# Reshaping an antibody Fv against a Sutterellaceae transcriptional regulator

The target is a transcriptional regulator from Sutterellaceae, possibly a single domain of it: MKLAEFFELTGSPSKKALADFLGVPASNISNWIRNERPIPSRHCAKIEQFTKGAVKMEELRPDFPWDDAKRVIADRISSV

The starting Fv, numbered sequentially along each chain: VH: QVQLVQSGAEVKKPGASVKVSCKASGYSITLFWVGWFRQAPGQGLEWIGDIDAGDGETNYNEIFKGKATMTADTSTNTAYMELSSLRSEDTAVYYCSRPWFVGLYDYWGQGTLVTVSS VL: DIQMTQRPDSLSASVGDRVTMSCKSSQSLYHSKIGKNLLTWYQQKPGQPPKLLIYWASSLESGVPDRFSGSGSGTDFTFTISSLQPEDIATYYCQNSITRPTTFGQGTKVEIK

This is the structural model for those sequences.
Amino acid sequence: MKLAEFFELTGSPSKKALADFLGVPASNISNWIRNERPIPSRHCAKIEQFTKGAVKMEELRPDFPWDDAKRVIADRISSV
Amino acid sequence: QVQLVQSGAEVKKPGASVKVSCKASGYSITLFWVGWFRQAPGQGLEWIGDIDAGDGETNYNEIFKGKATMTADTSTNTAYMELSSLRSEDTAVYYCSRPWFVGLYDYWGQGTLVTVSS
Amino acid sequence: DIQMTQRPDSLSASVGDRVTMSCKSSQSLYHSKIGKNLLTWYQQKPGQPPKLLIYWASSLESGVPDRFSGSGSGTDFTFTISSLQPEDIATYYCQNSITRPTTFGQGTKVEIK
């Protein structure tokens, strides 16, 4: 789901809780939700973790080469 | 580091009231809901309700409406649940819990035994 | 309200055994926006609060041993301990995490032979 949709779910944590988890100002969360700035790729995995997988890192930054990164990681693990 | 510490055990007579406290540490209660649960001796869990400590919004299980009252004090980082008109069937351990997300209760208080006897 | 029914009520097994229990809900727990079944599994030891083990039917909570697993969809769910350990003596509860009021199964008590 989109990050905006996550915060509309009943009983979701606050935007400030996510900001604190990432170590960023709360205004950054609001700007990302309004699509005013792209979400930095360095935060995408932590956002997925924070939302317990409801918001996927691939959905946050579809322009990032996630498939290439996953392939490199898989090759490292399988070379044991 | 997230902790929920509840007030101590209570012994009450039928018709009395009890107020259970739940003090949070390691986070601000304004950032998450607080859920309240009951567990009678040898029984399963019942959801009493939840409160958004940030704005005071409450949701009660229908069977506890008029019986339970949930409040929060943001200045002391403490949630409260009061039970009125106690009866012997209200004898139970009462828990507070913080949901991470809708219905996902990942942090719990230690429980408060409330005993109602004549 | 959504009723949750667990089976069996109790079981007894040896250390190292595979343990399986079921949970059935009176209505579907599938959440179309999340794309998950909102069913939660808790462990409760005597004198302790519940501990969350599995969320959204099959997702393992951080810090929980991987011998615990969950599966199922819709109304029928299974919780498995792949190799029972002495510290796994507890009562296990499933919970409807999709609607208020959130409701629990009656529990499955696990004991060591």

All structures and binding effects here are computed, so experiments might show something different.

## Design 1: H:F32→Y/L:I98→L

In the binder's heavy chain, H:F32 rests against target residues P13 and A17. In its light chain, L:I98 has no lasting target contact. Modeling suggests that the binder retains its affinity after these swaps.

H:Y32 keeps A17 but leaves P13. The H:L31 backbone hydrogen bond to S14 and the H:W33 contact with G11 disappear, while L:K33 reaches L9, perhaps in compensation. The starting Fv remains the incumbent, the best design so far.

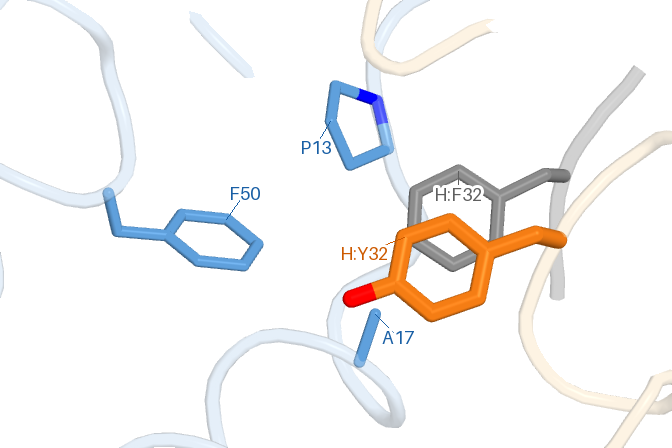
H:F32→Y, with the old side chain gray, the new one orange, and target residues P13, A17 and F50 blue. Dashes in these pictures mark polar contacts in a single prediction; the text goes by what most predictions agree on, which may be fewer bonds.

## Design 2: H:F101→P/L:Y55→K

H:F101 in CDR-H3 lies against F6, L9 and S12, and the framework residue L:Y55 against K52. The variant is predicted to bind more loosely than the incumbent.

No reliable pose emerges. Proline may distort the loop and cover less of the hydrophobic patch, while lysine may repel K52.

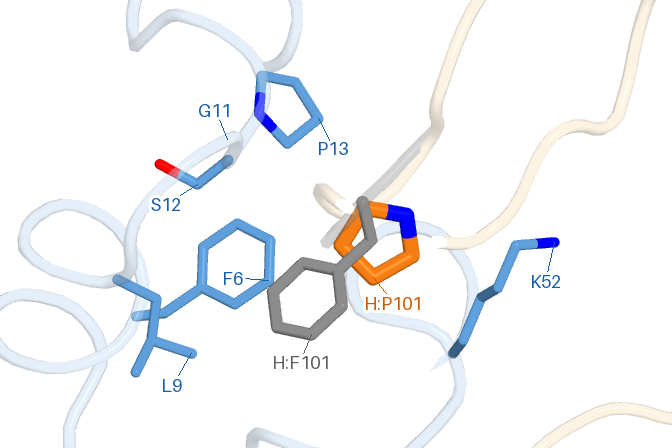
H:F101→P, laid onto the earlier pose, near target F6, L9 and S12.

## Design 3: H:D106→L/L:Y55→W

H:D106 in CDR-H3 only grazes K52, the lysine that L:Y55 leans on. With these swaps, the binder is expected to grip the target about as well as before.

Neither new residue holds a steady contact. L:W56 also leaves A54, and L:E61 loses its salt bridge to K52. The contacts do not explain why this costs so little. The incumbent stays.

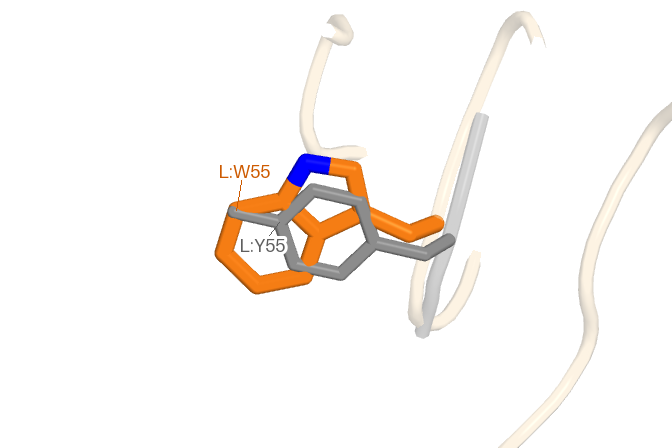
L:Y55→W, with the old binder laid onto the new pose and no target residue close enough to draw.

## Design 4: H:F32→I/L:W56→E

H:F32 in CDR-H1 covers P13 and A17, and L:W56 in CDR-L2 covers A54. Applied to the incumbent, the pair disfavors predicted binding.

The variant cannot be placed with confidence. Both swaps take an aromatic ring away from small nonpolar target residues, and either loss could be responsible.

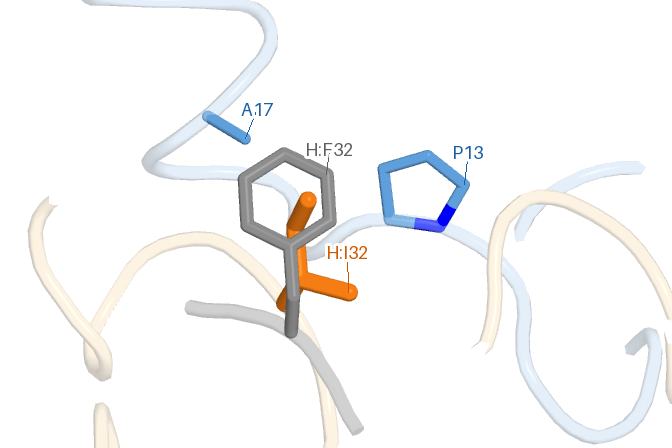
H:F32→I beside target P13 and A17.

## Design 5: H:L31→N/H:V102→Y

H:L31 in CDR-H1 shares a backbone hydrogen bond with S14 and touches K16 and A17. H:V102 in CDR-H3 sits on T10. Against the incumbent, the predicted binding advantage goes to the variant.

H:N31 preserves leucine's contacts and adds a hydrogen bond to D20. H:Y102 settles against G11 and bonds to it backbone to backbone, although H:F101 loses F6. The added hydrogen bonds plausibly help, but neither swap can take the credit alone. Both are carried forward.

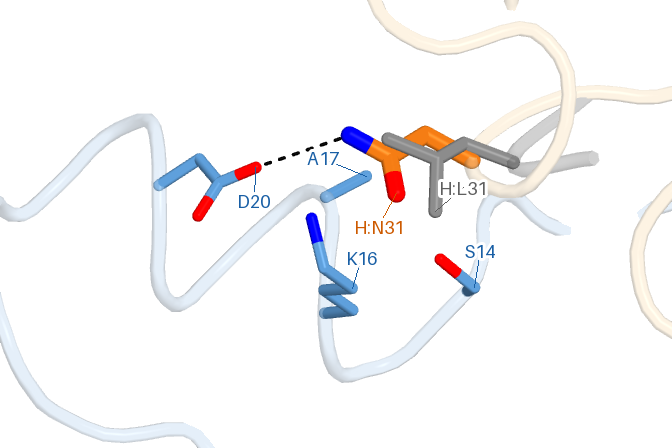
H:L31→N among target S14, K16, A17 and D20.

## Design 6: H:W100→F/H:L104→R

In CDR-H3, H:W100 lies against F50 and K52 and hydrogen-bonds to the F50 backbone, while H:L104 brushes K52. The variant shows greatly reduced binding in the prediction.

Its pose is uncertain. Phenylalanine preserves a hydrophobic ring, though without the hydrogen-bond donor. Arginine brings a positive charge near K52, a possible source of repulsion. The two effects cannot be separated here.

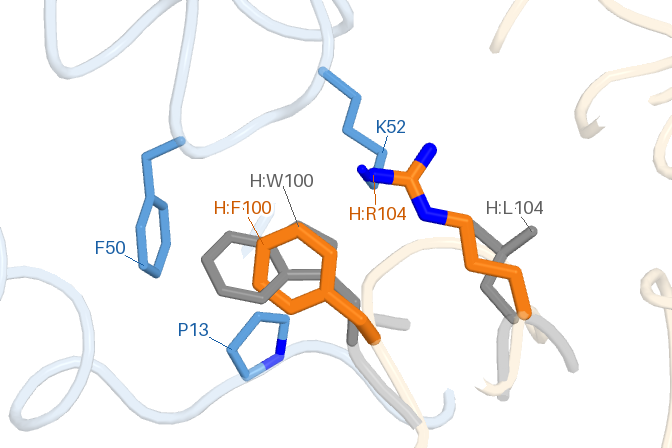
H:W100→F/H:L104→R, laid onto the earlier pose, with target P13, F50 and K52.

## Design 7: H:Y102→R/H:L104→I

H:Y102 holds G11 through packing and a backbone hydrogen bond, and H:L104 just reaches K52. Modeling suggests that the binder loses much of its affinity upon these swaps.

No dependable complex is available to inspect. Arginine may be a poor substitute for a ring lying along the target loop, or the β-branched isoleucine may disturb CDR-H3.

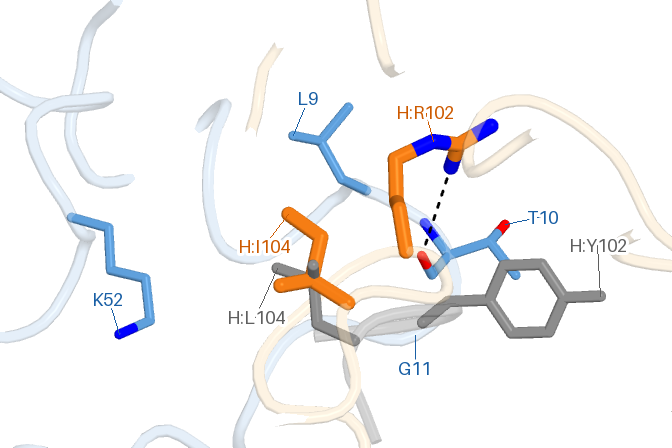
H:Y102→R/H:L104→I near target L9, T10, G11 and K52.

## Design 8: H:T30→S/H:N31→W

H:T30 skims S14, while H:N31 bonds to S14 and D20 and touches K16 and A17. Predicted binding is on par with the incumbent.

H:S30 remains peripheral. H:W31 keeps the backbone link to S14 and spreads over K16, A17 and D20, and H:F101 regains F6. Broader packing may offset the lost hydrogen bond to D20. Neither swap is kept.

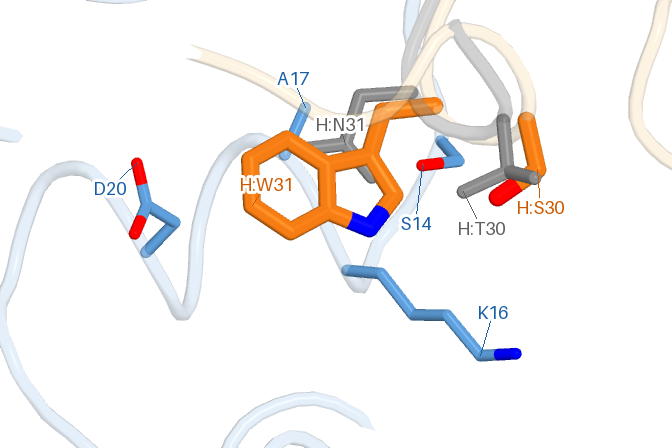
H:T30→S/H:N31→W with target S14, K16, A17 and D20.

## Design 9: H:F32→L/H:W100→E

H:F32 meets P13 and A17, and H:W100 engages F50 and K52. With these swaps, the modeled binder grips the target far worse.

The prediction settles on no clear pose. Glutamate could in principle pair with K52, but placing a charge beside F50 while removing two aromatic rings probably costs more than such a pairing could return.

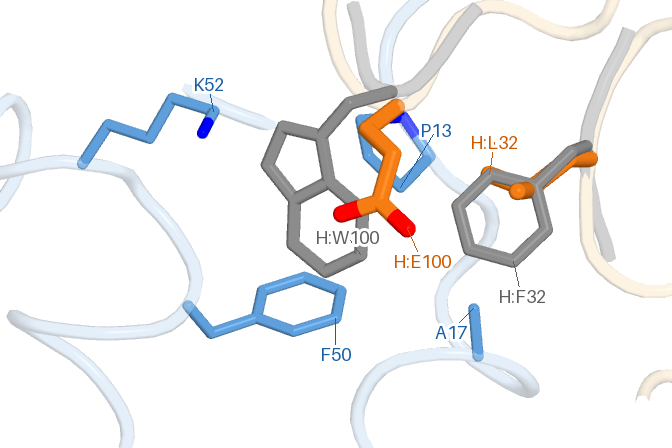
H:F32→L/H:W100→E near target P13, A17, F50 and K52.

## Design 10: H:W100→M/L:R100→F

H:W100 contacts F50 and K52 and bonds to the F50 backbone. L:R100 in CDR-L3 scarcely reaches T10. Applied to the incumbent, the pair favors predicted binding.

H:M100 fits against P13 and K52 without the hydrogen bond, and L:F100 rests on T10. H:Y102 moves its backbone bond from G11 to T10 and packs there too. H:F32 gains F50, while L:W56 loses a contact with K52. The flexible methionine and the new ring may together allow a closer nonpolar fit. Both are carried forward.

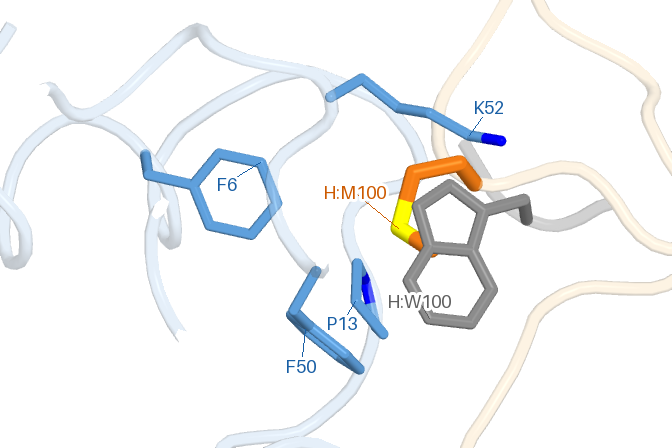
H:W100→M among target F6, P13, F50 and K52.

## Design 11: H:N31→I/L:I34→T

H:N31 hydrogen-bonds to S14 and D20, and L:I34 in CDR-L1 lies against M1 and L9. In computed binding, the incumbent holds a large advantage over this variant.

The new contacts cannot be assigned reliably. Isoleucine cannot bond to D20, but tryptophan managed without that bond. Likelier causes are its β-branching or the smaller, more polar threonine facing M1 and L9.

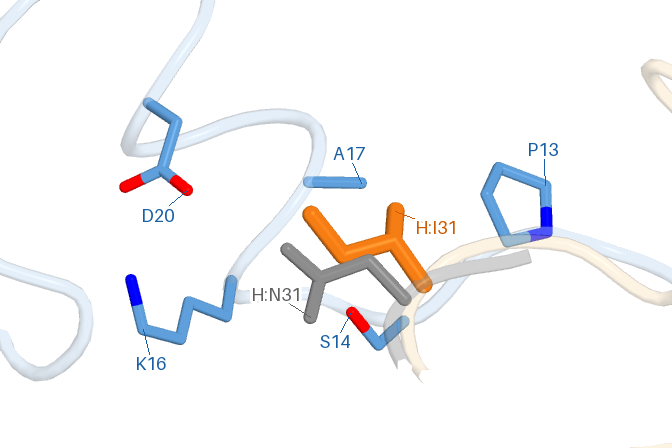
H:N31→I, laid onto the earlier pose, near target S14, K16, A17 and D20.

## Design 12: L:Y55→D/L:W56→P

L:Y55 now both touches K52 and bonds to its backbone, while L:W56 covers A54. The variant shows sharply reduced predicted binding.

No trustworthy pose is found. Aspartate complements lysine in charge, but the swaps remove two adjacent aromatic surfaces, and proline may also bend CDR-L2.

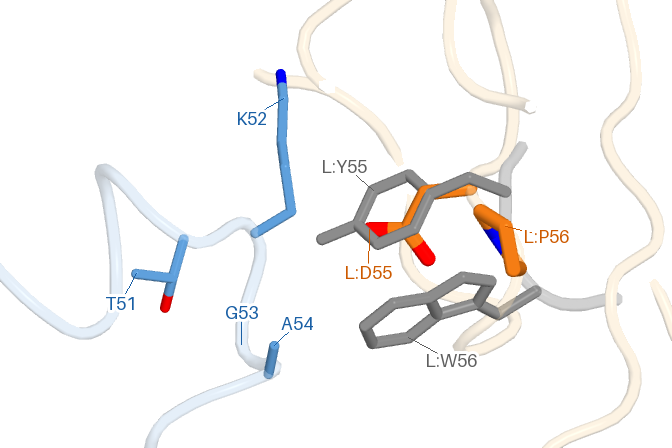
L:Y55→D/L:W56→P, laid onto the earlier pose, beside target T51, K52, G53 and A54.

## Design 13: H:D52→N/H:M100→K

H:D52 in CDR-H2 has no persistent target contact, whereas H:M100 touches P13 and K52. Modeling suggests that these swaps cost the binder much of its affinity.

The binding geometry is unresolved. Lysine resembles methionine in length but would bring positive charge into a largely nonpolar site beside K52. An indirect effect of H:N52 is also possible.

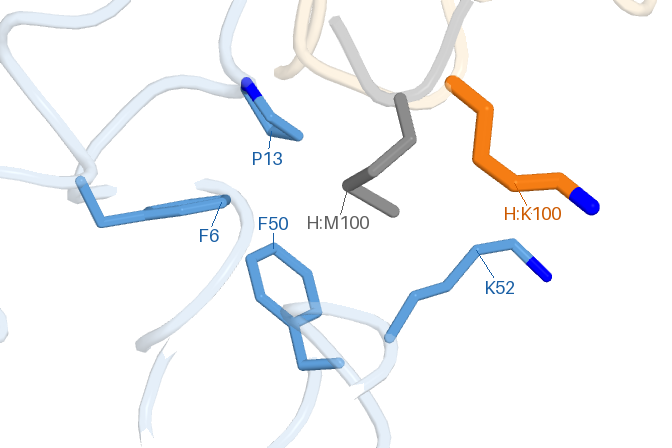
H:M100→K with target F6, P13, F50 and K52.

## Design 14: H:D55→N/L:I34→L

H:D55 in CDR-H2 makes no steady contact, and L:I34 meets M1 and L9. The variant is predicted to bind more tightly than the incumbent.

L:L34 touches the same residues and H:N55 still has no partner, so the contacts do not explain the gain. Leucine's shape or the removal of a negative charge might contribute. Both swaps are carried forward.

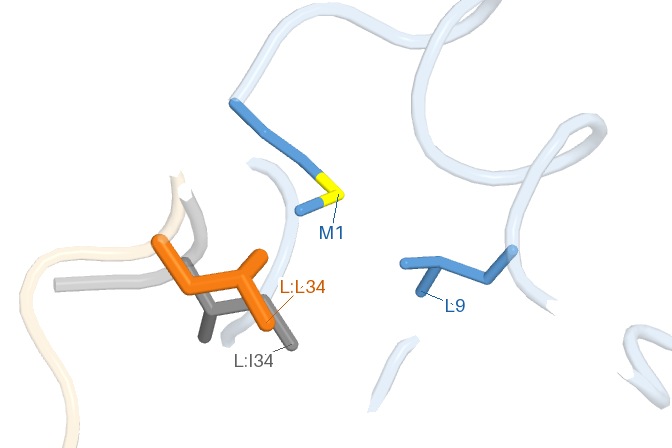
L:I34→L against target M1 and L9.

## Design 15: H:M100→Y/H:Y102→T

H:M100 contacts P13 and K52, and H:Y102 lies on T10, bonded backbone to backbone. With these swaps, the binder's predicted grip is far weaker.

Yet H:Y100 reaches P13, F50, T51 and K52 and bonds to the F50 backbone. H:T102 keeps the backbone bond and adds another hydrogen bond to T10, and L:K33 pairs with E5. The losses may matter more: the ring on T10, the H:F32 contact with F50, and a salt bridge that H:D106 makes to K52 in the incumbent. New contacts alone do not guarantee a better design.

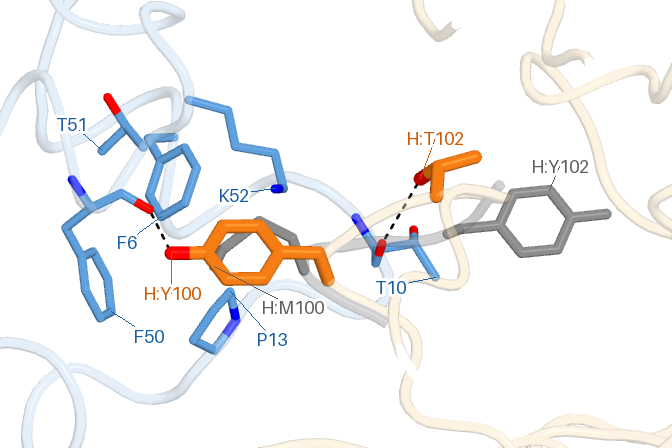
H:M100→Y/H:Y102→T with target T10, P13, F50, T51 and K52.

## Design 16: H:F101→L/H:D106→E

H:F101 covers F6 and L9, while H:D106 lies against K52 and forms a salt bridge with it. Applied to the incumbent, these swaps favor binding in the model.

H:L101 retains F6 and L9 and adds S12. H:E106 preserves the salt bridge, and H:F32 loses F50. Leucine may fit the hydrophobic patch more neatly, or the longer glutamate may reach K52 with less strain. Both are carried forward.

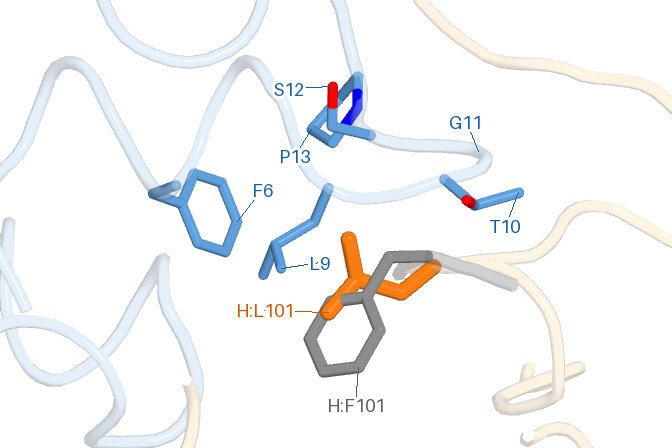
H:F101→L near target F6, L9 and S12.

## Design 17: H:G54→D/H:M100→F

H:G54 in CDR-H2 has no stable target partner, and H:M100 rests on P13 and K52. In predicted binding, variant and incumbent roughly tie.

H:D54 stays unengaged, while H:F100 adds F6, F50 and T51. However, H:L101 loses F6, H:N31 loses a hydrogen bond to S14, and H:W33 loses one to the S12 backbone. The ring seems to gain packing at its neighbors' expense. The incumbent stays.

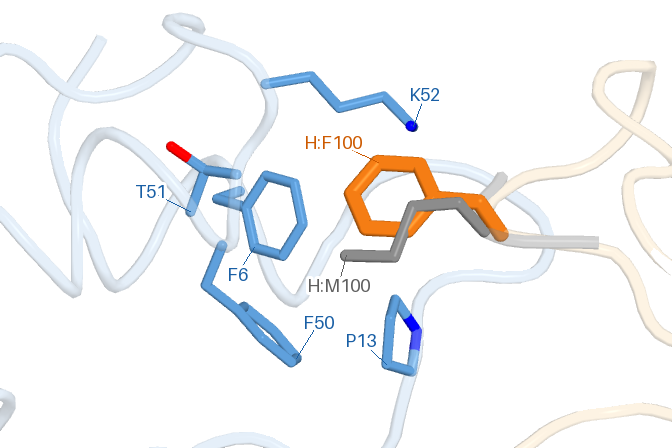
H:M100→F among target F6, P13, F50, T51 and K52.

## Design 18: H:M100→Q/H:Y102→S

H:M100 touches P13 and K52, and H:Y102 holds T10 by packing and a backbone bond. The variant shows much weaker computed binding.

H:Q100 keeps K52 and bonds to the F50 backbone but leaves P13. H:S102 merely brushes T10 and G11, and CDR-H1 loses contacts with S12, S14 and K16. As in design 15, a hydrogen bond to F50 apparently cannot make up for a more polar H:100 combined with a smaller H:102.

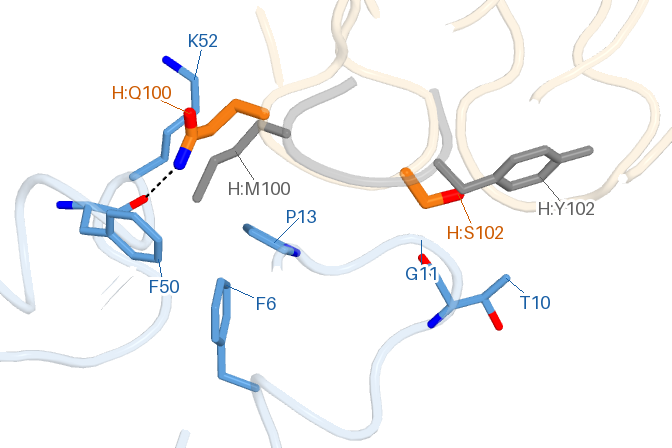
H:M100→Q/H:Y102→S with target T10, G11, P13, F50 and K52.

## The final design and what the target favors

The best design combines H:L31→N/H:D55→N/H:W100→M/H:F101→L/H:V102→Y/H:D106→E with L:I34→L/L:R100→F, and is predicted to bind far better than the starting Fv.

Its sequence is: VH: QVQLVQSGAEVKKPGASVKVSCKASGYSITNFWVGWFRQAPGQGLEWIGDIDAGNGETNYNEIFKGKATMTADTSTNTAYMELSSLRSEDTAVYYCSRPMLYGLYEYWGQGTLVTVSS VL: DIQMTQRPDSLSASVGDRVTMSCKSSQSLYHSKLGKNLLTWYQQKPGQPPKLLIYWASSLESGVPDRFSGSGSGTDFTFTISSLQPEDIATYYCQNSITFPTTFGQGTKVEIK

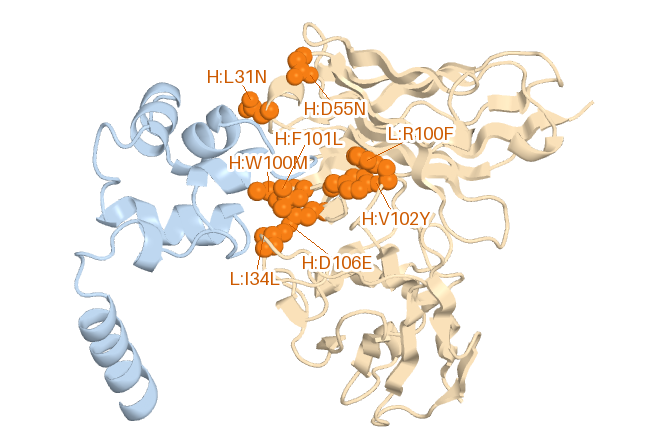
The final complex, with the target pale blue, the binder pale orange, and side chains that differ from the start as orange spheres.

Because every swap has a partner, preferences at single positions are inferences. The predictions favor a nonpolar center, with methionine at H:100 against P13 and K52 (phenylalanine is tolerated), leucine at H:101 on F6 and L9, and leucine at L:34 on M1, L9 and A54. Around it they favor aromatic rings: H:F32 on P13 and A17, H:W33 on G11, H:Y102 and L:F100 on T10, and L:Y55 and L:W56 along the K52–A54 loop.

Polar groups are favored where they have specific partners. H:N31 bonds to S14 and D20, and H:E106 and L:E61 pair with K52 alongside the packing of H:L104, although design 3 suggests that not every K52 contact is essential.

The predictions argue against positive charge near K52, charged or polar replacements at H:100, and proline at H:101 or L:56. They also disfavor isoleucine at H:31 together with threonine at L:34, and designs that give up the rings at H:32, H:102, L:55 or L:56.